# Antibody Fv variants against TonB from Xanthomonadaceae

The starting design is an antibody Fv modelled against the energy transducer TonB from Xanthomonadaceae, possibly a single domain of it.

Starting design: VH: EVQLVQSGAEVKKPGSSVKVSCKASGGIFSYYTISWVRQAPGQGLEWMGGILLIFGRANYAQKFQGRVTITADESTSTAYMELSSLRSEDTAVYYCARNFWLSLELTSWGQGTLVTVSS VL: NFMLTQPHSVSESPGKTVTISCTRSSGSIGGKYVYWYQQRPGSAPTTVIYRNSAHASGVPDRFSGSIDSSSNSASLTISGLKTEDEADYYCQSGDPFLNFLVFGGGTKLTVL

Target: APAAPGETLAPGDVPVPIPGQTPAPEYPPAAMRSGDQGTVLVRVEVGADGVPTSVEVAQRSGSRDLDRAAVNAVRQWRFQPAQRDGQAVAGAVTVPIDFKMR

Predicted complex (target, then binder):
Amino acid sequence: APAAPGETLAPGDVPVPIPGQTPAPEYPPAAMRSGDQGTVLVRVEVGADGVPTSVEVAQRSGSRDLDRAAVNAVRQWRFQPAQRDGQAVAGAVTVPIDFKMR
Amino acid sequence: EVQLVQSGAEVKKPGSSVKVSCKASGGIFSYYTISWVRQAPGQGLEWMGGILLIFGRANYAQKFQGRVTITADESTSTAYMELSSLRSEDTAVYYCARNFWLSLELTSWGQGTLVTVSS
Amino acid sequence: NFMLTQPHSVSESPGKTVTISCTRSSGSIGGKYVYWYQQRPGSAPTTVIYRNSAHASGVPDRFSGSIDSSSNSASLTISGLKTEDEADYYCQSGDPFLNFLVFGGGTKLTVL
Repeated sequence: APAAPGETLAPGDVPVPIPGQTPAPEYPPAAMRSGDQGTVLVRVEVGADGVPTSVEVAQRSGSRDLDRAAVNAVRQWRFQPAQRDGQAVAGAVTVPIDFKMR
Repeated sequence: EVQLVQSGAEVKKPGSSVKVSCKASGGIFSYYTISWVRQAPGQGLEWMGGILLIFGRANYAQKFQGRVTITADESTSTAYMELSSLRSEDTAVYYCARNFWLSLELTSWGQGTLVTVSS
Repeated sequence: NFMLTQPHSVSESPGKTVTISCTRSSGSIGGKYVYWYQQRPGSAPTTVIYRNSAHASGVPDRFSGSIDSSSNSASLTISGLKTEDEADYYCQSGDPFLNFLVFGGGTKLTVL
């Protein structure tokens, strides 16, 4: 079995989205018309400065439009970087992006 | 050191609601999930739901969907669980428990709140 | 989602070894981490094994956790049983991204 995220036990082990600096994705109009809903898991590599350096889909929602919207939004996010021995370091984290219509 | 302190025991009538609080100390509150887990007398642990604080989103076990509401107040570092339409089978100890939002380990547990539902 | 099934009770003599199983009903047991908790009467649960096999702080080496993909189960093994090991034991898994947890039904360990 693949190793689960085994080292992630506490804040600081991975980058963490900064509250208030995580703009929501726009719900794509075509997906809204089609009634597409779901969760996109987005893998983000984050530099020591808290800025994403790579953003890609880790688990698709079933809708390409939702997946693309999630990635585009997360590229704009800012993170508290991972820490090692009290120093900011690059790291990676997977975040869930939900698309639900009321 | 992380501590979760829950509100005191309650006695309720069938059909009423109960709201249990869980005050957290230690760590940045929004980086955690607060889960609510209940245990009826002589029974096992049952996850009711949790709130993913960094996104402000609650999720509930299907069994409790529609009867449970989990909320949080970041300014007081307190989570709340409200269970409505109480029945006698809701008599249980209700625990809050905390995990870092990317972990499944419930690393800190509250002391438990006994809720007794009786006529 | 899925269920985790444990035996209702197990018993064994001091000094012996016991294994408590935790079988997952659907999806792979190895797809998400499994955690084990010990609970004594009147107290909240405490972690003994996290992330399938790692020891929580203060847990003796005689406690071990493992995964068996062929039976789709996790196991908690306690060797050199002591009377203080008498407790209820729960396995737990879930999905941290979809924000849900699942507990096994619990196993009462009696040390005779």

Numbering is sequential along each chain. Heavy-chain F100 lies against target loop residues T8, A10, P11, V14 and V16, while heavy-chain W101 spans target P17 and strand residues V93 and V95. Heavy-chain Y31, I54 and F55 meet target V16, P17 and W77, respectively. Light-chain Y33 touches target G6, light-chain Y50 and R51 touch target L9, and light-chain F97 rests on target L41 and T94.

Every structure and binding outcome here is computed, and none is measured. Each mutant is made from, and compared with, the best design so far, called the reference.

(1) Heavy-chain R57→E and light-chain R51→N replace arginines that graze target D98 and rest on target L9, respectively. Once both swaps are made, the binder is predicted to grip more loosely than the reference. No reliable pose emerges. Glutamate may repel target D98, but the two effects cannot be separated.

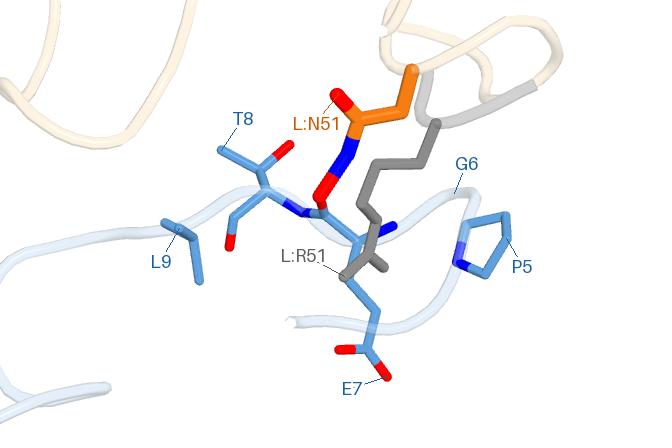
Light-chain R51→N, with the old side chain in gray, the new one in orange, and target P5 through L9 in blue. The close-ups each come from a single predicted structure, whose polar contacts are dashed; only those that persist from model to model count as bonds in the text.

(2) Light-chain Y50→R and F97→Y alter the residues touching target L9 and target L41 and T94, respectively. The predicted outcome is an improvement, and this mutant becomes the reference. Light-chain Y97 keeps the old contacts and hydrogen-bonds to the target G6 backbone, light-chain R50 has no stable partner, and light-chain Y35 reaches target E7. The added hydroxyl may help, though neither swap is tested alone.

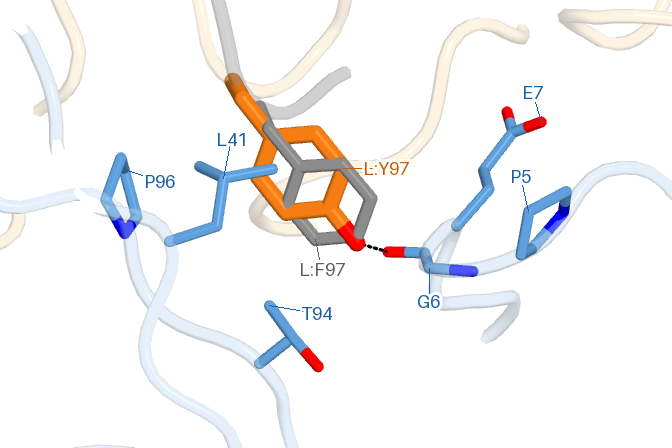
Light-chain F97→Y beside target G6, L41 and T94.

(3) Heavy-chain L102→F changes a residue whose backbone bonds to that of target T8, and light-chain K32→D changes one with no lasting contact. This mutant should bind far less avidly than the reference. The pose shifts: heavy-chain F102 meets target V14 but lacks the backbone bond, and heavy-chain L104 releases target E7. Either the added bulk or the reversed charge could be responsible.

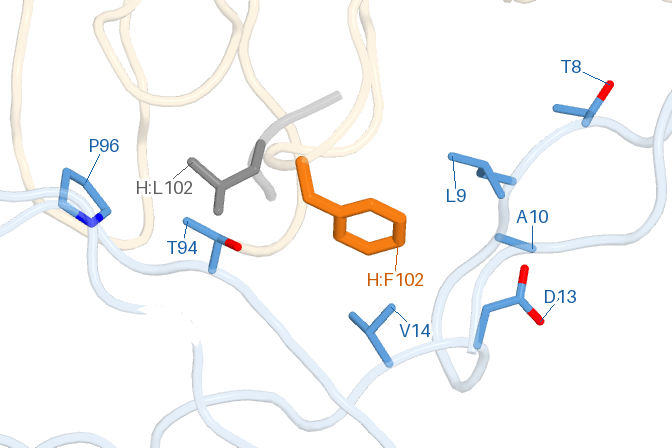
Heavy-chain L102→F beside target T8, L9 and V14.

(4) Heavy-chain L102→R alters the same backbone partner of target T8. With this swap, the modelled grip is looser than that of the reference. The arginine keeps the backbone bond, lies against target T8 and adds a hydrogen bond to the target G6 backbone. These contacts do not explain the decline.

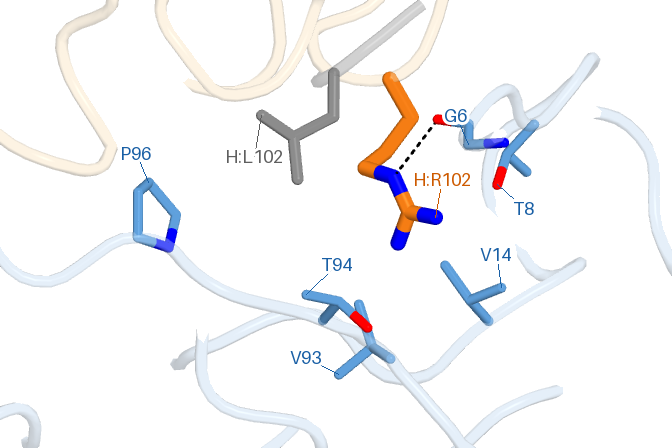
Heavy-chain L102→R beside target G6, T8 and V14.

(5) Heavy-chain Y31→A removes the CDR-H1 ring that rests on target V16. The computed outcome is a large decline in binding. The mutant cannot be placed confidently, which suggests that a methyl group is too small to replace the ring as an anchor on this nonpolar loop.

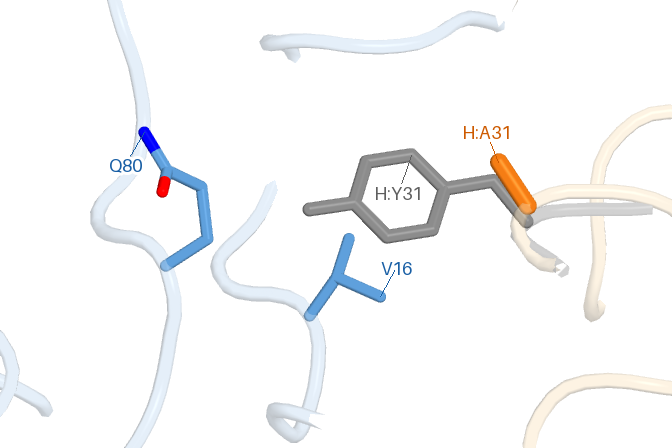
Heavy-chain Y31→A, laid onto the earlier design's pose, beside target V16 and Q80.

(6) Heavy-chain Y32→I replaces a ring that only brushes target P11. The binder should hold the target far less avidly than the reference. Isoleucine finds no stable partner, and heavy-chain F100 loses target T8 and A10, despite contacts gained elsewhere. The tyrosine may help position CDR-H3, a role larger than its direct contact suggests.

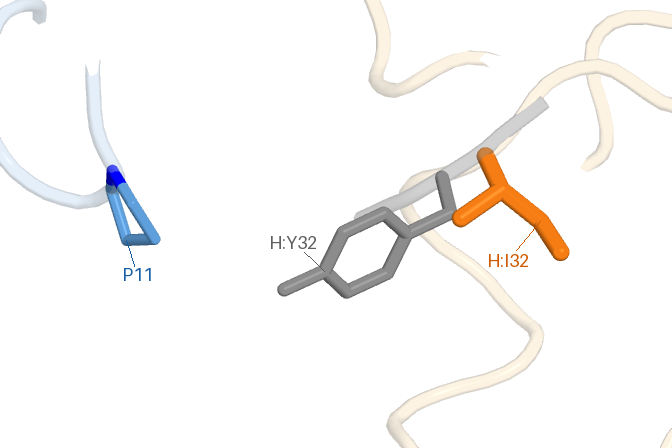
Heavy-chain Y32→I beside target P11.

(7) Heavy-chain Y31→V and Y32→L replace the rings at target V16 and P11 together. Once they are swapped, the predicted grip is far looser than that of the reference. No dependable pose results. As with the single swaps, smaller aliphatic side chains appear to be poor substitutes for these tyrosines.

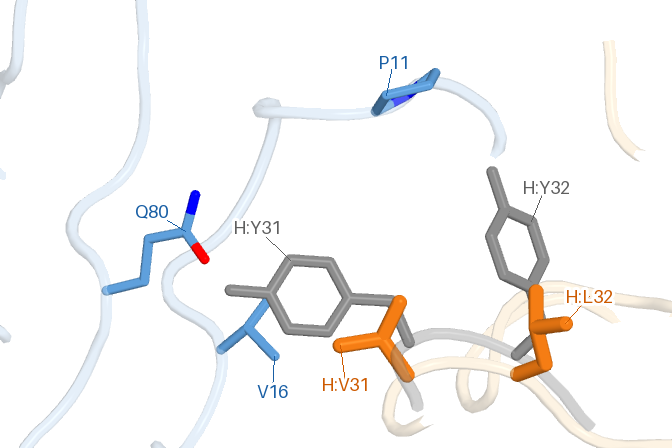
Heavy-chain Y31→V and Y32→L beside target P11, V16 and Q80.

(8) Heavy-chain R57→G removes what is now a salt bridge to target D98, and heavy-chain L104→V alters a residue that touches target E7 and bonds to it through the backbone. Predicted binding is essentially unchanged, and the reference stays. Neither new residue holds the target steadily. In a shifted pose, heavy-chain Y31 bonds to the target P17 backbone and heavy-chain F55 gains target V95 and P96, possibly offsetting the losses.

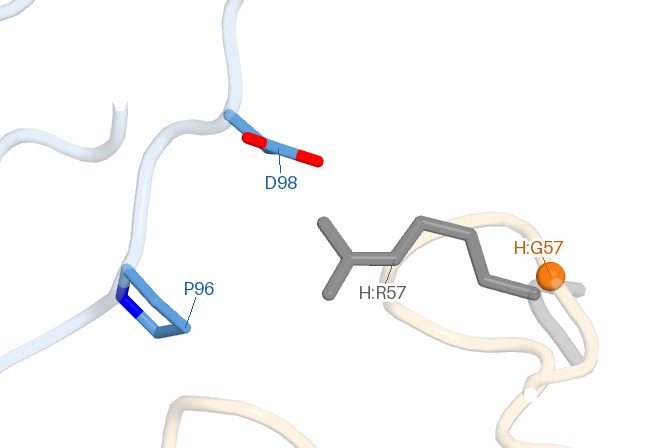
Heavy-chain R57→G beside target P96 and D98.

(9) Heavy-chain F55→R replaces the CDR-H2 ring lying against target W77. This mutant should bind less avidly than the reference. The arginine only skims target T22, P25 and W77, probably because a flexible, charged side chain suits this largely nonpolar patch less well than a ring does.

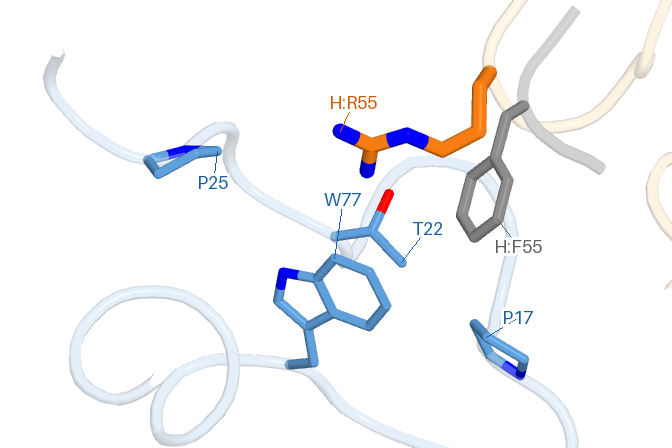
Heavy-chain F55→R beside target P17, T22, P25 and W77.

(10) Heavy-chain I28→T changes a CDR-H1 residue with no lasting target contact. Once it is made, the binder is expected to grip more tightly, and it becomes the reference. Threonine also lacks a stable partner, but the pose shifts. Heavy-chain Y31 gains hydrogen bonds to target Q80 and the P17 backbone, and heavy-chain F55 reaches target V95. Heavy-chain F100 and L102 lose contacts with target T8, and heavy-chain W101 leaves target P17. The benefit appears indirect, perhaps through the seating of CDR-H1.

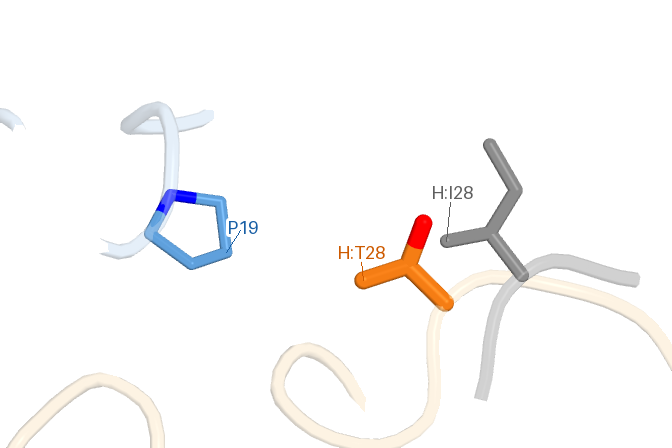
Heavy-chain I28→T beside target P19.

(11) Heavy-chain E105→P replaces a CDR-H3 residue that hydrogen-bonds to target T8. The predicted outcome is a large decline. Proline merely grazes target D13, the pose moves, and heavy-chain Y31 loses target P11 and its bonds to target P17 and Q80. Both the missing polar group and the constrained backbone may contribute.

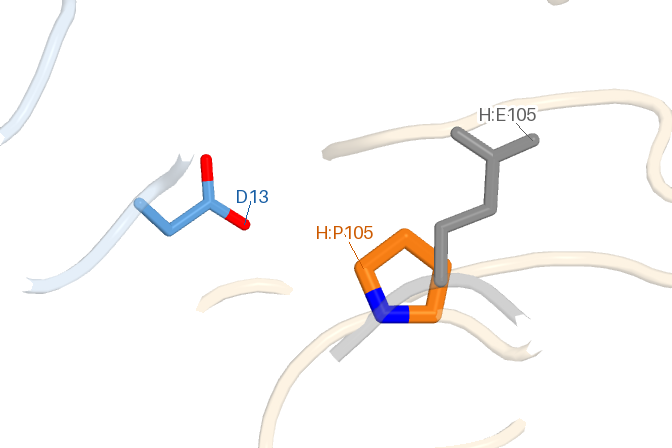
Heavy-chain E105→P beside target D13, with the old binder laid onto the new pose.

(12) Heavy-chain Y31→V is paired with heavy-chain R57→M. The tyrosine covers target P11, V16 and P19 and bonds to target P17 and Q80, while the arginine touches target P96 and pairs with D98. The mutant should bind far less avidly than the reference. In a shifted pose, valine keeps only target V16, and methionine touches target P96 and D98 without a salt bridge. Either loss could matter.

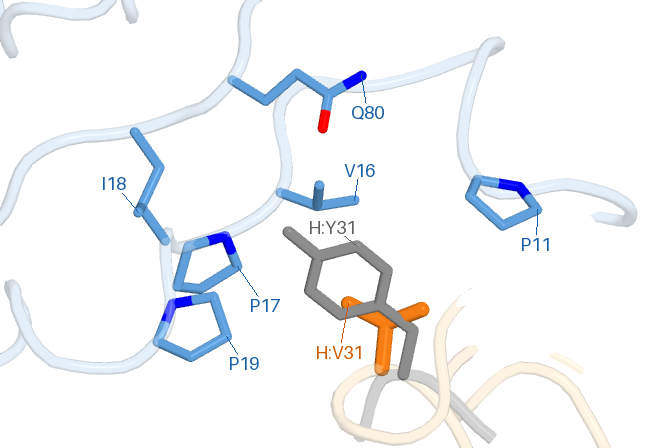
Heavy-chain Y31→V beside target P11, V16, P17, P19 and Q80.

(13) Heavy-chain R57→Y alone replaces the partner of target P96 and D98. With this swap, the modelled grip is far looser than that of the reference. Tyrosine lies against target D98 without pairing its charge, the pose shifts, and heavy-chain Y31 and Y32 lose target P11. Since glycine is tolerated in mutant 8, albeit in another background, the ring's bulk may matter alongside the lost charge.

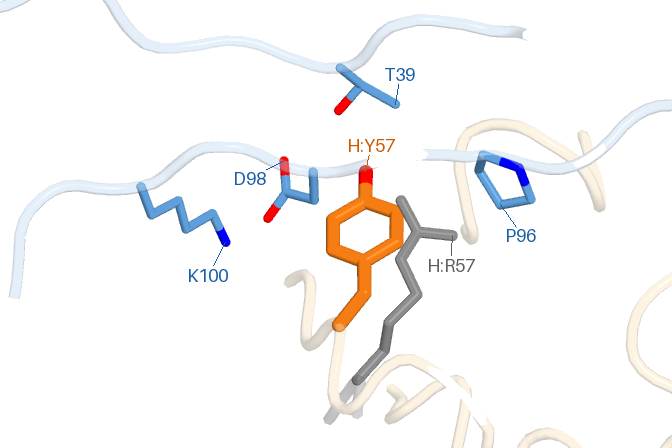
Heavy-chain R57→Y beside target T39, P96, D98 and K100.

(14) Light-chain R50→K alters a framework residue that now runs along target G6, E7 and T8 and bonds to the G6 backbone. The computed outcome is a large decline. Lysine holds no stable contact, heavy-chain E105 and T107 lose target T8, and light-chain R51 loses its bond to the target E7 backbone. Positive charge alone seems insufficient, and arginine's flat guanidinium group may organize this network.

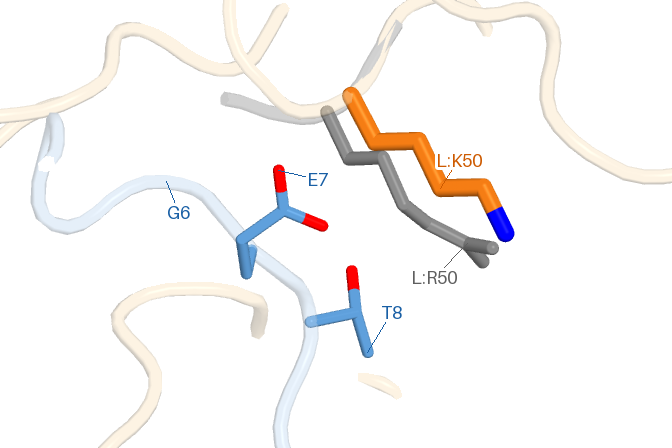
Light-chain R50→K beside target G6, E7 and T8.

(15) Heavy-chain Y32→M replaces a ring now seated on target P11. This binder should hold the target far less avidly than the reference. Methionine makes no lasting contact, and in the shifted pose heavy-chain Y31, F55 and F100 lose target P11, V95 and L9, respectively, although other contacts form. The ring again appears to support its neighbours.

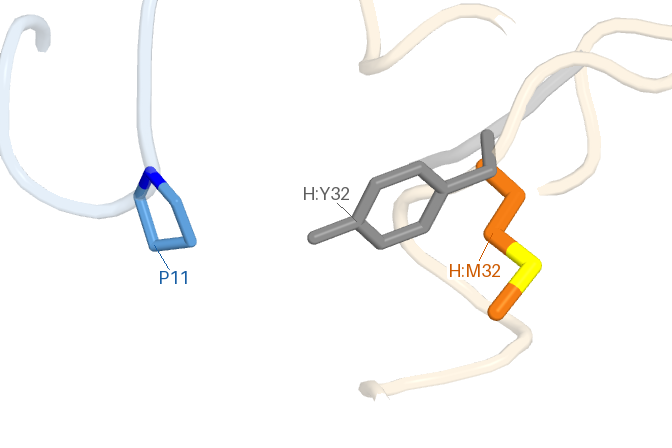
Heavy-chain Y32→M beside target P11.

(16) Heavy-chain S30→A changes a residue that brushes target P19, and heavy-chain A58→E changes one with no stable partner. Once both are made, the binder is predicted to grip more tightly, and it becomes the reference. Alanine still only brushes target P19, and glutamate finds no partner. The contacts neither explain the gain nor assign it to one swap.

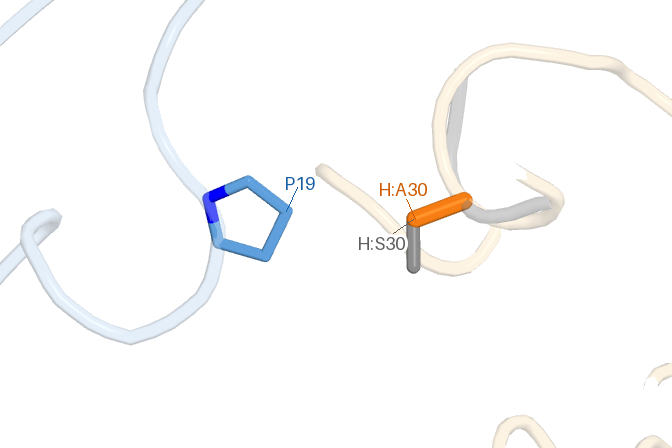
Heavy-chain S30→A beside target P19.

(17) Heavy-chain F100→W enlarges the ring lying among target L9, A10, P11, V14 and V16. The predicted outcome is a decline. Tryptophan gains target T8 but gives up L9 and V14, and heavy-chain Y31 and Y32 lose target Q80 and P11, respectively. The larger ring probably fits this loop less well, despite new contacts elsewhere with target E7.

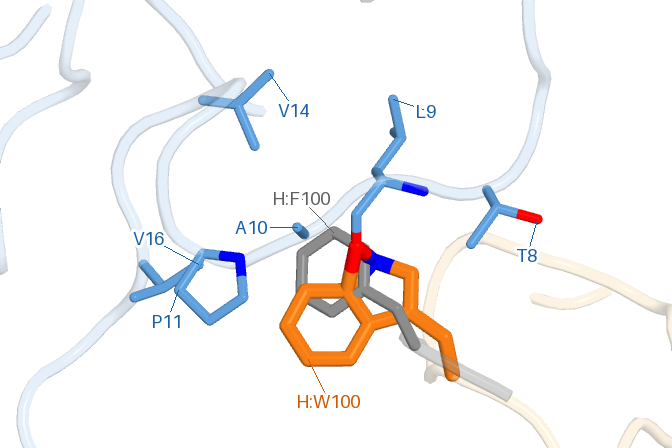
Heavy-chain F100→W beside target T8 through P11, V14 and V16.

The best design overall is mutant 16, which carries heavy-chain I28→T, S30→A and A58→E with light-chain Y50→R and F97→Y. It is predicted to bind far better than the starting design, and its interface is modelled with confidence.

Final design: VH: EVQLVQSGAEVKKPGSSVKVSCKASGGTFAYYTISWVRQAPGQGLEWMGGILLIFGRENYAQKFQGRVTITADESTSTAYMELSSLRSEDTAVYYCARNFWLSLELTSWGQGTLVTVSS VL: NFMLTQPHSVSESPGKTVTISCTRSSGSIGGKYVYWYQQRPGSAPTTVIRRNSAHASGVPDRFSGSIDSSSNSASLTISGLKTEDEADYYCQSGDPYLNFLVFGGGTKLTVL

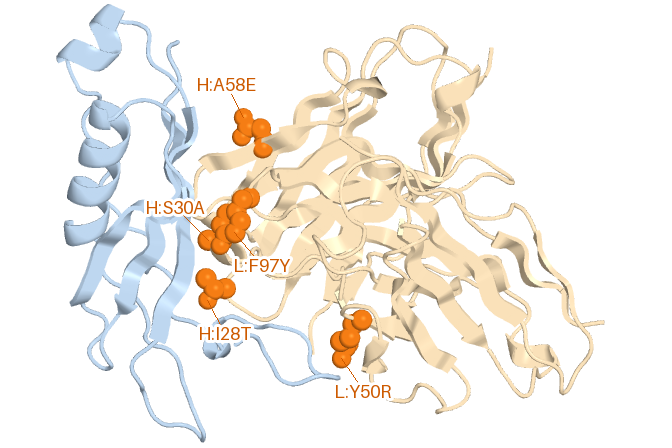
The whole final complex, with the target in pale blue, the binder in pale orange and the side chains that differ from the start as orange spheres.

The predictions favor aromatic side chains over the target's proline- and valine-rich surface. Heavy-chain positions 31 and 32 prefer tyrosine at target P11, with heavy-chain Y31 also covering target V16 and P19 and bonding to target P17 and Q80. Phenylalanine suits heavy-chain position 100 along target L9 to V16, and heavy-chain position 55 at target P17, W77, V95 and P96. Heavy-chain W101, which is never varied, and light-chain Y97 cover the strand around target V93 to P96.

Polar contacts complete the modelled interface. Light-chain R50 and R51 and heavy-chain E105 hydrogen-bond to the target loop from A4 to T8, and heavy-chain R57 pairs with target D98, although one double mutant does without that bridge. Away from direct contact, the predictions favor threonine over isoleucine at heavy-chain position 28, and heavy-chain A30 and E58 as a pair. In the heavy chain, they disfavor aliphatic residues at 31 or 32, arginine at 55 or 102, tyrosine at 57, tryptophan at 100 and proline at 105. At light-chain position 50, they disfavor even the conservative swap of arginine for lysine.